# Shaping a nanobody against ribosomal protein uS9

A patch of β-strands and the loops beside them forms the surface that this nanobody covers. It belongs to our target, small ribosomal subunit protein uS9 from Elusimicrobiota.

Target sequence: MGKNEAVRATGRRKNAIAQVRVLPKGEGKITVNAKPVEIYFNGLPHQVRDVRSPLEVIESAKGNDYVVKVIGGGISGQAGAARHAIARALVKVDEKNKKALKAAGFLTRDPRMVERKKSGQPKARKRFQYSKR

Starting nanobody: QVQLQESGGGLVQAGGSLRLSCAASGSITLGPFAGWYRQAPGKQRELLASILEGRNPDYADSVKDRFTISRDNAKNTVYLQINSLKPEDTAVYYCNSQSFPSYDGIDNYWGQGTQVTVSS

Here is the predicted structure of the unmutated complex.
Amino acid sequence: MGKNEAVRATGRRKNAIAQVRVLPKGEGKITVNAKPVEIYFNGLPHQVRDVRSPLEVIESAKGNDYVVKVIGGGISGQAGAARHAIARALVKVDEKNKKALKAAGFLTRDPRMVERKKSGQPKARKRFQYSKR
Amino acid sequence: QVQLQESGGGLVQAGGSLRLSCAASGSITLGPFAGWYRQAPGKQRELLASILEGRNPDYADSVKDRFTISRDNAKNTVYLQINSLKPEDTAVYYCNSQSFPSYDGIDNYWGQGTQVTVSS
Repeated sequence: MGKNEAVRATGRRKNAIAQVRVLPKGEGKITVNAKPVEIYFNGLPHQVRDVRSPLEVIESAKGNDYVVKVIGGGISGQAGAARHAIARALVKVDEKNKKALKAAGFLTRDPRMVERKKSGQPKARKRFQYSKR
Repeated sequence: QVQLQESGGGLVQAGGSLRLSCAASGSITLGPFAGWYRQAPGKQRELLASILEGRNPDYADSVKDRFTISRDNAKNTVYLQINSLKPEDTAVYYCNSQSFPSYDGIDNYWGQGTQVTVSS
């Protein structure tokens, strides 16, 4: 498994973009731009926790290492992009991971999910035509 | 070594406008991220505006109604239109480009800067 094809994914948050490469047979280590994630984010616990959070949802993900590259945005956007990239990579590793990652909200780059407006479109017209006069 | 070259700075009266340009030189192509920063003497460098490929531009609150970033990929150039200039906008303005190379780091290119001086 994992012959000549490392699992790769892209993540985005605000004006940041991340790319991840999954290394099998690892220990859950994450590097960001060639630095340990704890060093890259200057020990800020919120950003480090955000980046690592997919590994807390998918226990088997701790058996891989992750090489992340990020550009753009600020620190919080980069952490979100990295989390998004790792989550998308984990779905590629095993599609069964998708349900838990989606439920945790890690598979959307924009937290504003567009809700379908109420399907009352036909009903709204009848209301309009009748209700005001 | 200069890989991005800014131009268009200069002396301008308050209320005036300038258009800054940043061209990548040689074999360098502007990356998916391009941004403009400035640094006044004794201050930290601050991000003013940025474009990430496929997204709307982003602006610092202090400039968002006066500055406009754009890019022309055919010319390998990013621009910053700076309007309604104030003396506090006086600074060296820097262009930045970031991209994903094949190795595990990133490419992070800066220009040498162009001076903008706003007189009252």

Every structure here is a computed model, and every binding outcome is a prediction drawn from those models rather than a measurement. Each mutant is made from, and compared with, the best design so far. Residues are the binder's unless assigned to the target.

## 1. Positions 50, 52, 100 and 106

What happens with S to Y at position 50, L to F at 52, F to S at 100 and I to M at 106? S50 grazes target N15, L52 meets target N15 and I17, F100 covers target I17, Q19 and K69 through I71, and I106 touches target N33 and I71.

The set is predicted to diminish binding sharply, so it is dropped. No reliable pose emerges to show which edit matters.

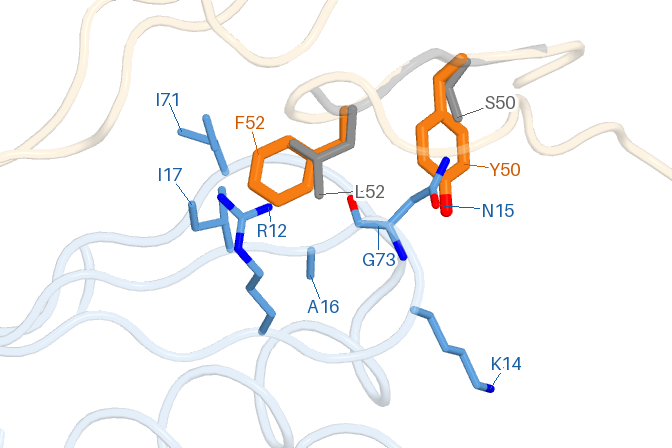
Edits at 50 and 52, overlaid on the earlier pose near target N15 and I17, with old side chains gray, new ones orange and target residues blue. Dashes in these pictures mark polar contacts in a single prediction; the text goes by what most predictions agree on, which may be fewer bonds.

## 2. Positions 33 and 52

How about F to N at position 33, which rests on target G72, with L to I at 52, against target N15 and I17?

This pair is expected to hurt badly, and the binder cannot be placed with confidence. Losing the ring or moving leucine's branch point may spoil the fit.

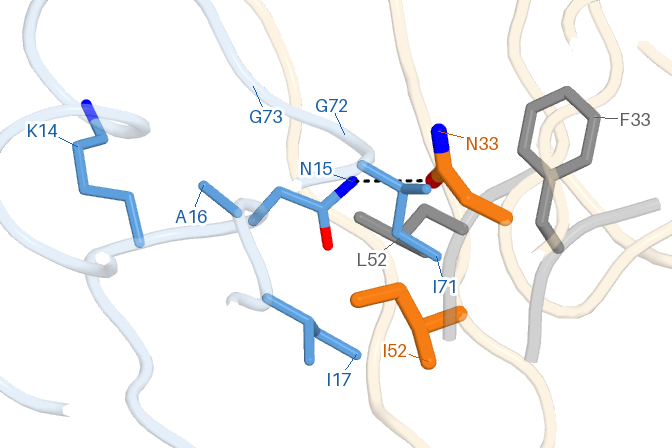
Edits at 33 and 52 near target N15, I17 and G72.

## 3. Positions 32, 33, 103 and 104

P32 contacts target I71 and F33 target G72. In CDR3, Y103 makes a backbone hydrogen bond with target K69, while D104 forms a salt bridge with target R21 and touches target V67. What follows from P to Q at position 32, F to Y at 33, Y to W at 103 and D to W at 104?

The mutant is predicted to boost binding, and all four edits carry forward. W103 lies across target R8, A9, T10 and Q19, and W104 against target R21 and V67. Y33 keeps target G72, while Q32 makes only glancing contact. Broader packing may outweigh losing the salt bridge and the backbone bonds from 101 and 103 to target K69.

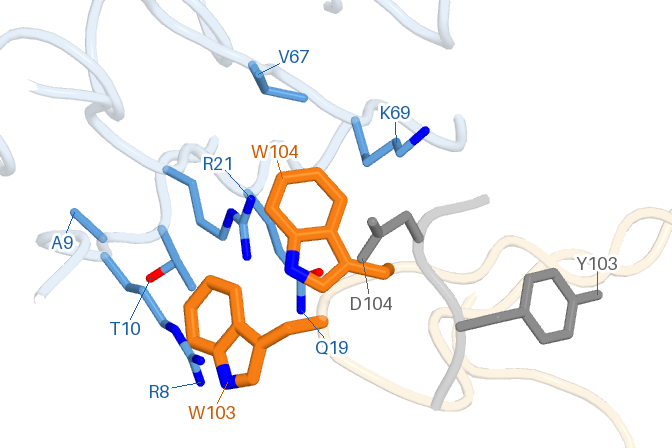
Edits at 103 and 104 near target R8, Q19 and R21, with the old binder overlaid on the new pose.

## 4. Positions 32 and 100

Q32 skims target I17 and I71, and F100 spans the strands. What do Q to F at position 32 and F to V at 100 do?

They are expected to hurt. The binder shifts, V100 only grazes target I71, F32 only grazes target I17, and W103 loses target R8 and Q19. New contacts form elsewhere, but valine seems too short to replace the ring.

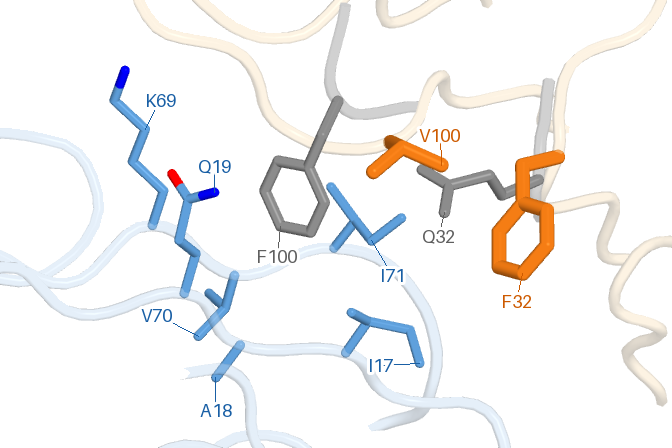
Edits at 32 and 100 near target I17, Q19 and I71.

## 5. Positions 33 and 99

Y33 sits on target G72, and S99 brushes target I71. What comes of Y to A at position 33 and S to A at 99?

Predicted binding hardly moves, and neither edit is kept. A33 makes only faint contact, A99 still brushes target I71, and Q32 settles against that same residue. The ring at 33 appears dispensable here.

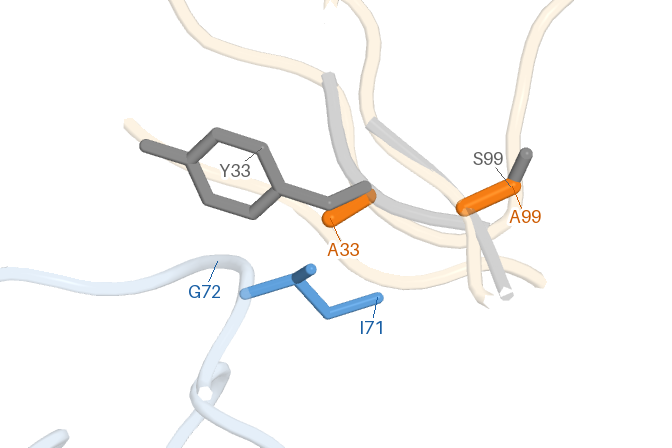
Alanine edits at 33 and 99 near target I71 and G72, with the old binder overlaid on the new pose.

## 6. Positions 51 and 52

What about I to P at position 51, just within reach of target N15, and L to Y at 52, against target N15 and I17?

Together they are predicted to diminish binding greatly, leaving no dependable pose. Proline could distort the CDR2 backbone, or tyrosine could crowd the target's loop.

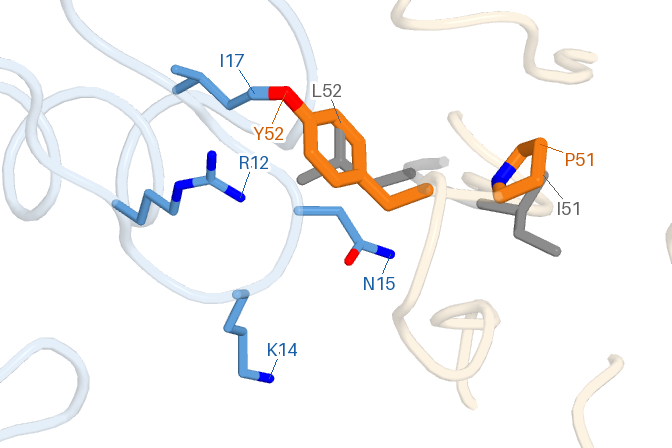
Edits at 51 and 52 near target K14, N15 and I17.

## 7. Positions 32 and 103

Q32 lightly touches target I17 and I71, while W103 covers target R8 through T10 and Q19. Where do Q to I at position 32 and W to I at 103 lead?

Expected binding stays level, so the best design so far stands. I32 meets target I17, and I103 and G105 make backbone hydrogen bonds with target K69, perhaps offsetting the lost tryptophan packing.

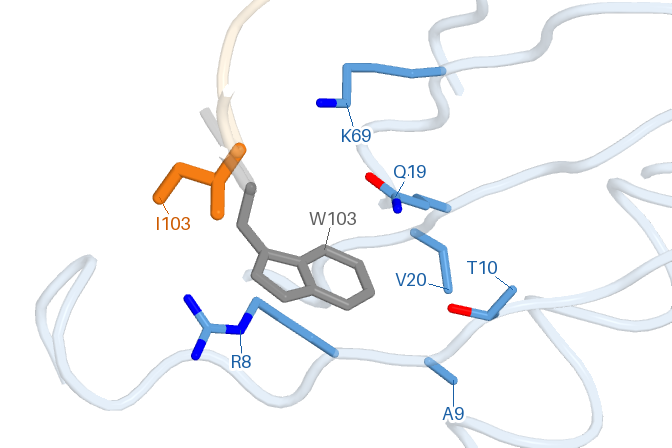
W to I at position 103 near target R8, Q19 and K69.

## 8. Positions 33, 34, 104 and 105

Y33 contacts target G72 and W104 target R21 and V67, while A34 and G105 lack lasting contacts. How do Y to F at position 33, A to V at 34, W to D at 104 and G to E at 105 fare?

Little change in binding is predicted, and none is retained. F33 holds target G72, D104 regains its salt bridge to target R21, and V34 and E105 stay unengaged. Charge pairing may substitute for packing at 104.

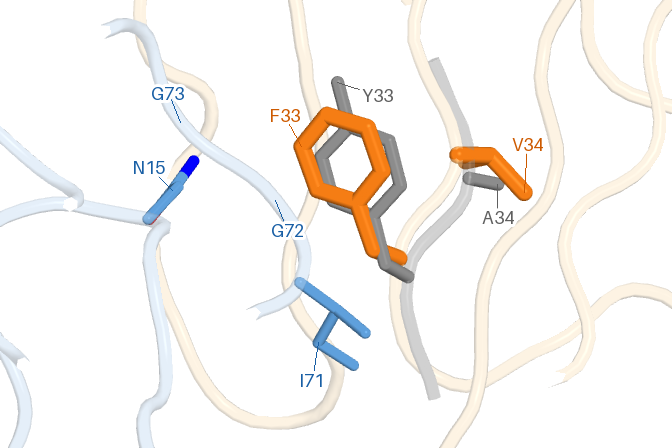
Edits at 33 and 34 with target N15 and G72.

## 9. Positions 106 and 107

I106 leans on target K69 and I71, and D107 has no stable partner. What is the effect of I to M at position 106 and D to L at 107?

The pair is expected to help, and both are kept. M106 additionally reaches target N33, W104 gains a backbone hydrogen bond with target K69, and L107 remains unengaged. Flexible methionine may follow this surface better, though its effect is not isolated.

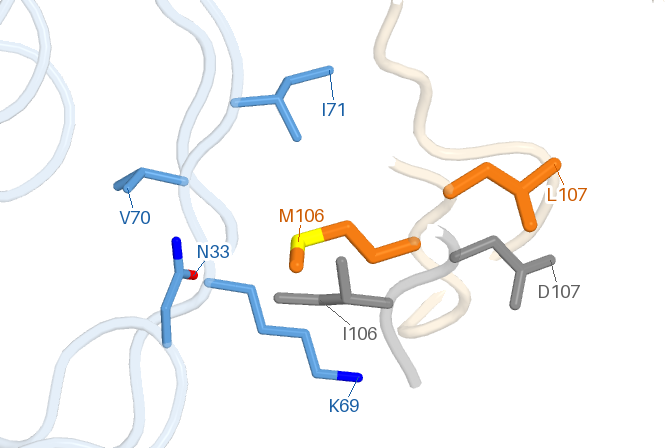
Edits at 106 and 107 with target N33, K69 and I71.

## 10. Positions 55 and 104

R55 lies near target R109, another positive charge. W104 contacts target Q19 through R21, V67 and K69. What should we expect from R to D at position 55 and W to M at 104?

This mutant is predicted to boost binding and becomes the best design so far. M104 retains target Q19, V67 and K69, including a backbone bond with the first. D55 finds no steady partner, but may relieve charge repulsion.

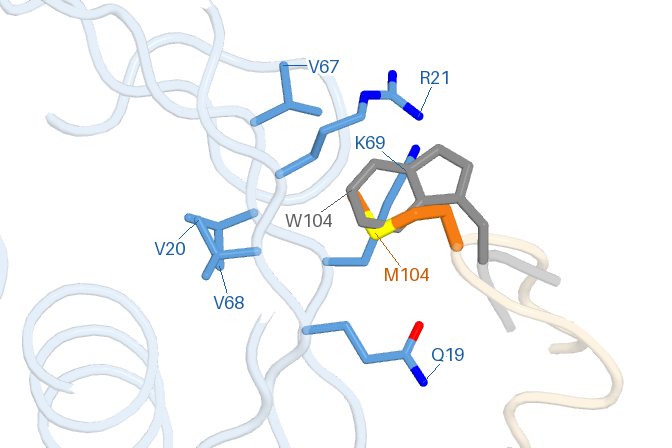
W to M at position 104 near target Q19, V67 and K69.

## 11. Positions 32 and 104

With Q32 skimming target I17 and I71, and M104 seated on target Q19, V67 and K69, what do Q to L at position 32 and M to N at 104 bring?

These edits are expected to hurt. L32 rests against target I17, but N104 scarcely reaches target R21 and K69. Asparagine probably offers neither the packing of methionine or tryptophan nor the charge pairing of aspartate.

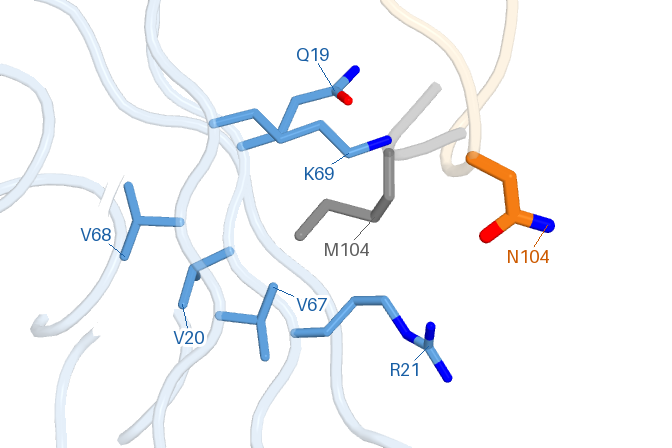
M to N at position 104 near target Q19, R21 and K69.

## 12. Positions 100 and 103

F100 spans target I17, Q19 and K69 through I71, and W103 covers target R8 through T10 and Q19. What happens with F to S at position 100 and W to E at 103?

The swap is predicted to diminish binding steeply. The binder shifts, both new residues make only faint contact, and M104 loses target Q19 and V67. Smaller, polar side chains apparently cannot replace both rings.

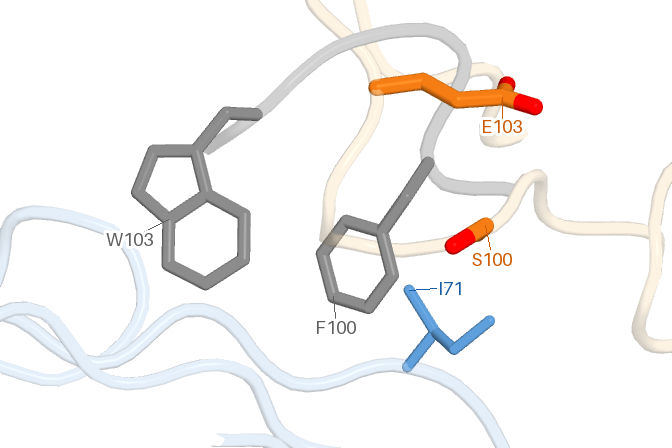
Edits at 100 and 103 with target I71, the old binder overlaid on the new pose.

## 13. Positions 53 and 105

Neither E53 nor G105 consistently touches the target. What follows from E to D at position 53 and G to E at 105?

They are expected to help, and both carry forward. Neither gains a steady contact. Y33 picks up target N15, while L52 loses target I17 and W103 loses target T10. These contacts do not explain the gain.

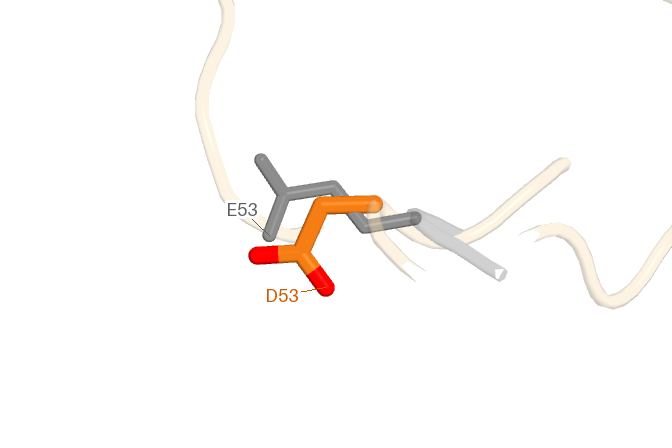
E to D at position 53, with no target residue close enough to draw.

## 14. Positions 51 and 103

I51 grazes target N15, and W103 lies on target R8, A9 and Q19. How do I to M at position 51 and W to D at 103 fare?

The mutant is expected to hurt severely, even though D103 forms a salt bridge with target R8. M51 still grazes target N15, so lost packing at 103 is the likelier cause.

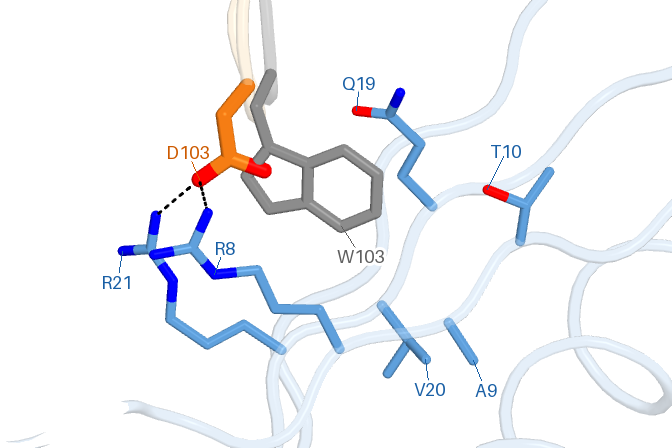
W to D at position 103 near target R8, A9 and Q19.

## 15. Positions 33, 50, 58 and 100

Y33 touches target N15 and G72, S50 hydrogen-bonds to target N15, D58 brushes target K14 and N15, and F100 spans the strands. What of Y to F at position 33, S to T at 50, D to R at 58 and F to Y at 100?

The combination is predicted to diminish binding heavily, with no trustworthy pose. Tyrosine's hydroxyl may fit poorly, or R58 may repel target K14, but the causes cannot be separated.

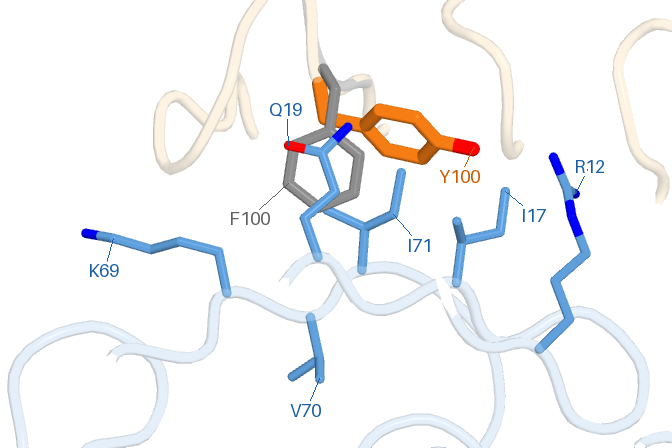
F to Y at position 100, overlaid on the earlier pose near target I17, Q19 and I71.

## 16. Positions 52 and 98

L52 contacts target N15, while Q98 touches target I71 and hydrogen-bonds to the backbone of target G72. What results from L to Q at position 52 and Q to H at 98?

This pair is expected to hurt greatly, and its placement is uncertain. Glutamine may not reproduce leucine's packing, and histidine may miss the backbone bond.

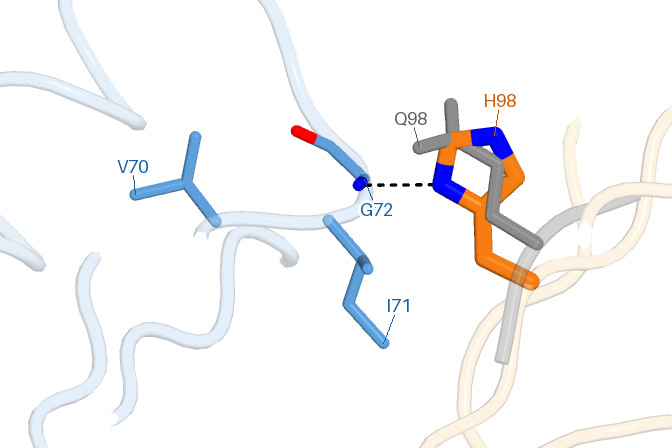
Q to H at position 98 near target I71 and G72.

## What the predictions favor

The overall best is mutant 13, which also carries the edits retained from mutants 3, 9 and 10. It has a confidently modeled interface and is predicted to bind far better than the starting nanobody.

Final sequence: QVQLQESGGGLVQAGGSLRLSCAASGSITLGQYAGWYRQAPGKQRELLASILDGDNPDYADSVKDRFTISRDNAKNTVYLQINSLKPEDTAVYYCNSQSFPSWMEMLNYWGQGTQVTVSS

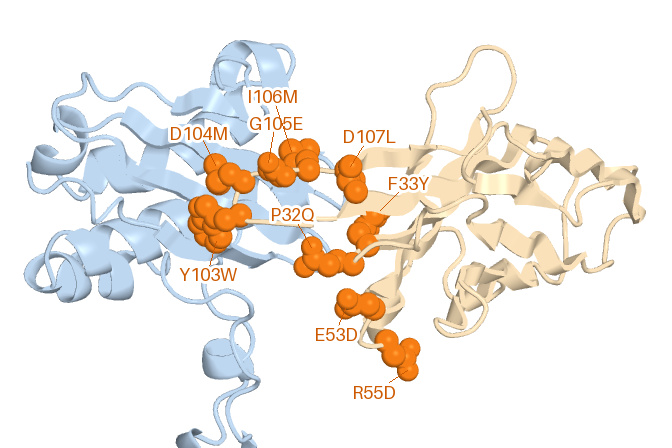
The final complex, with the target pale blue, the binder pale orange and side chains that differ from the start as orange spheres.

The predictions favor a hydrophobic CDR3 spread across the target's strands: phenylalanine at 100, tryptophan at 103 and flexible methionines at 104 and 106. Isoleucine at 103 and aspartate at 104 are tolerated in the combinations tried. At the target's loops, the favored design hydrogen-bonds through Q98 to target G72 and through S50 and N56 to target N15, with L52 packed alongside.

They disfavor mutants that replace F100 or L52, or that put an acid at 103 or asparagine at 104. A positive charge at 55 may also be worth avoiding. Because edits always come in groups, each of these preferences remains an inference.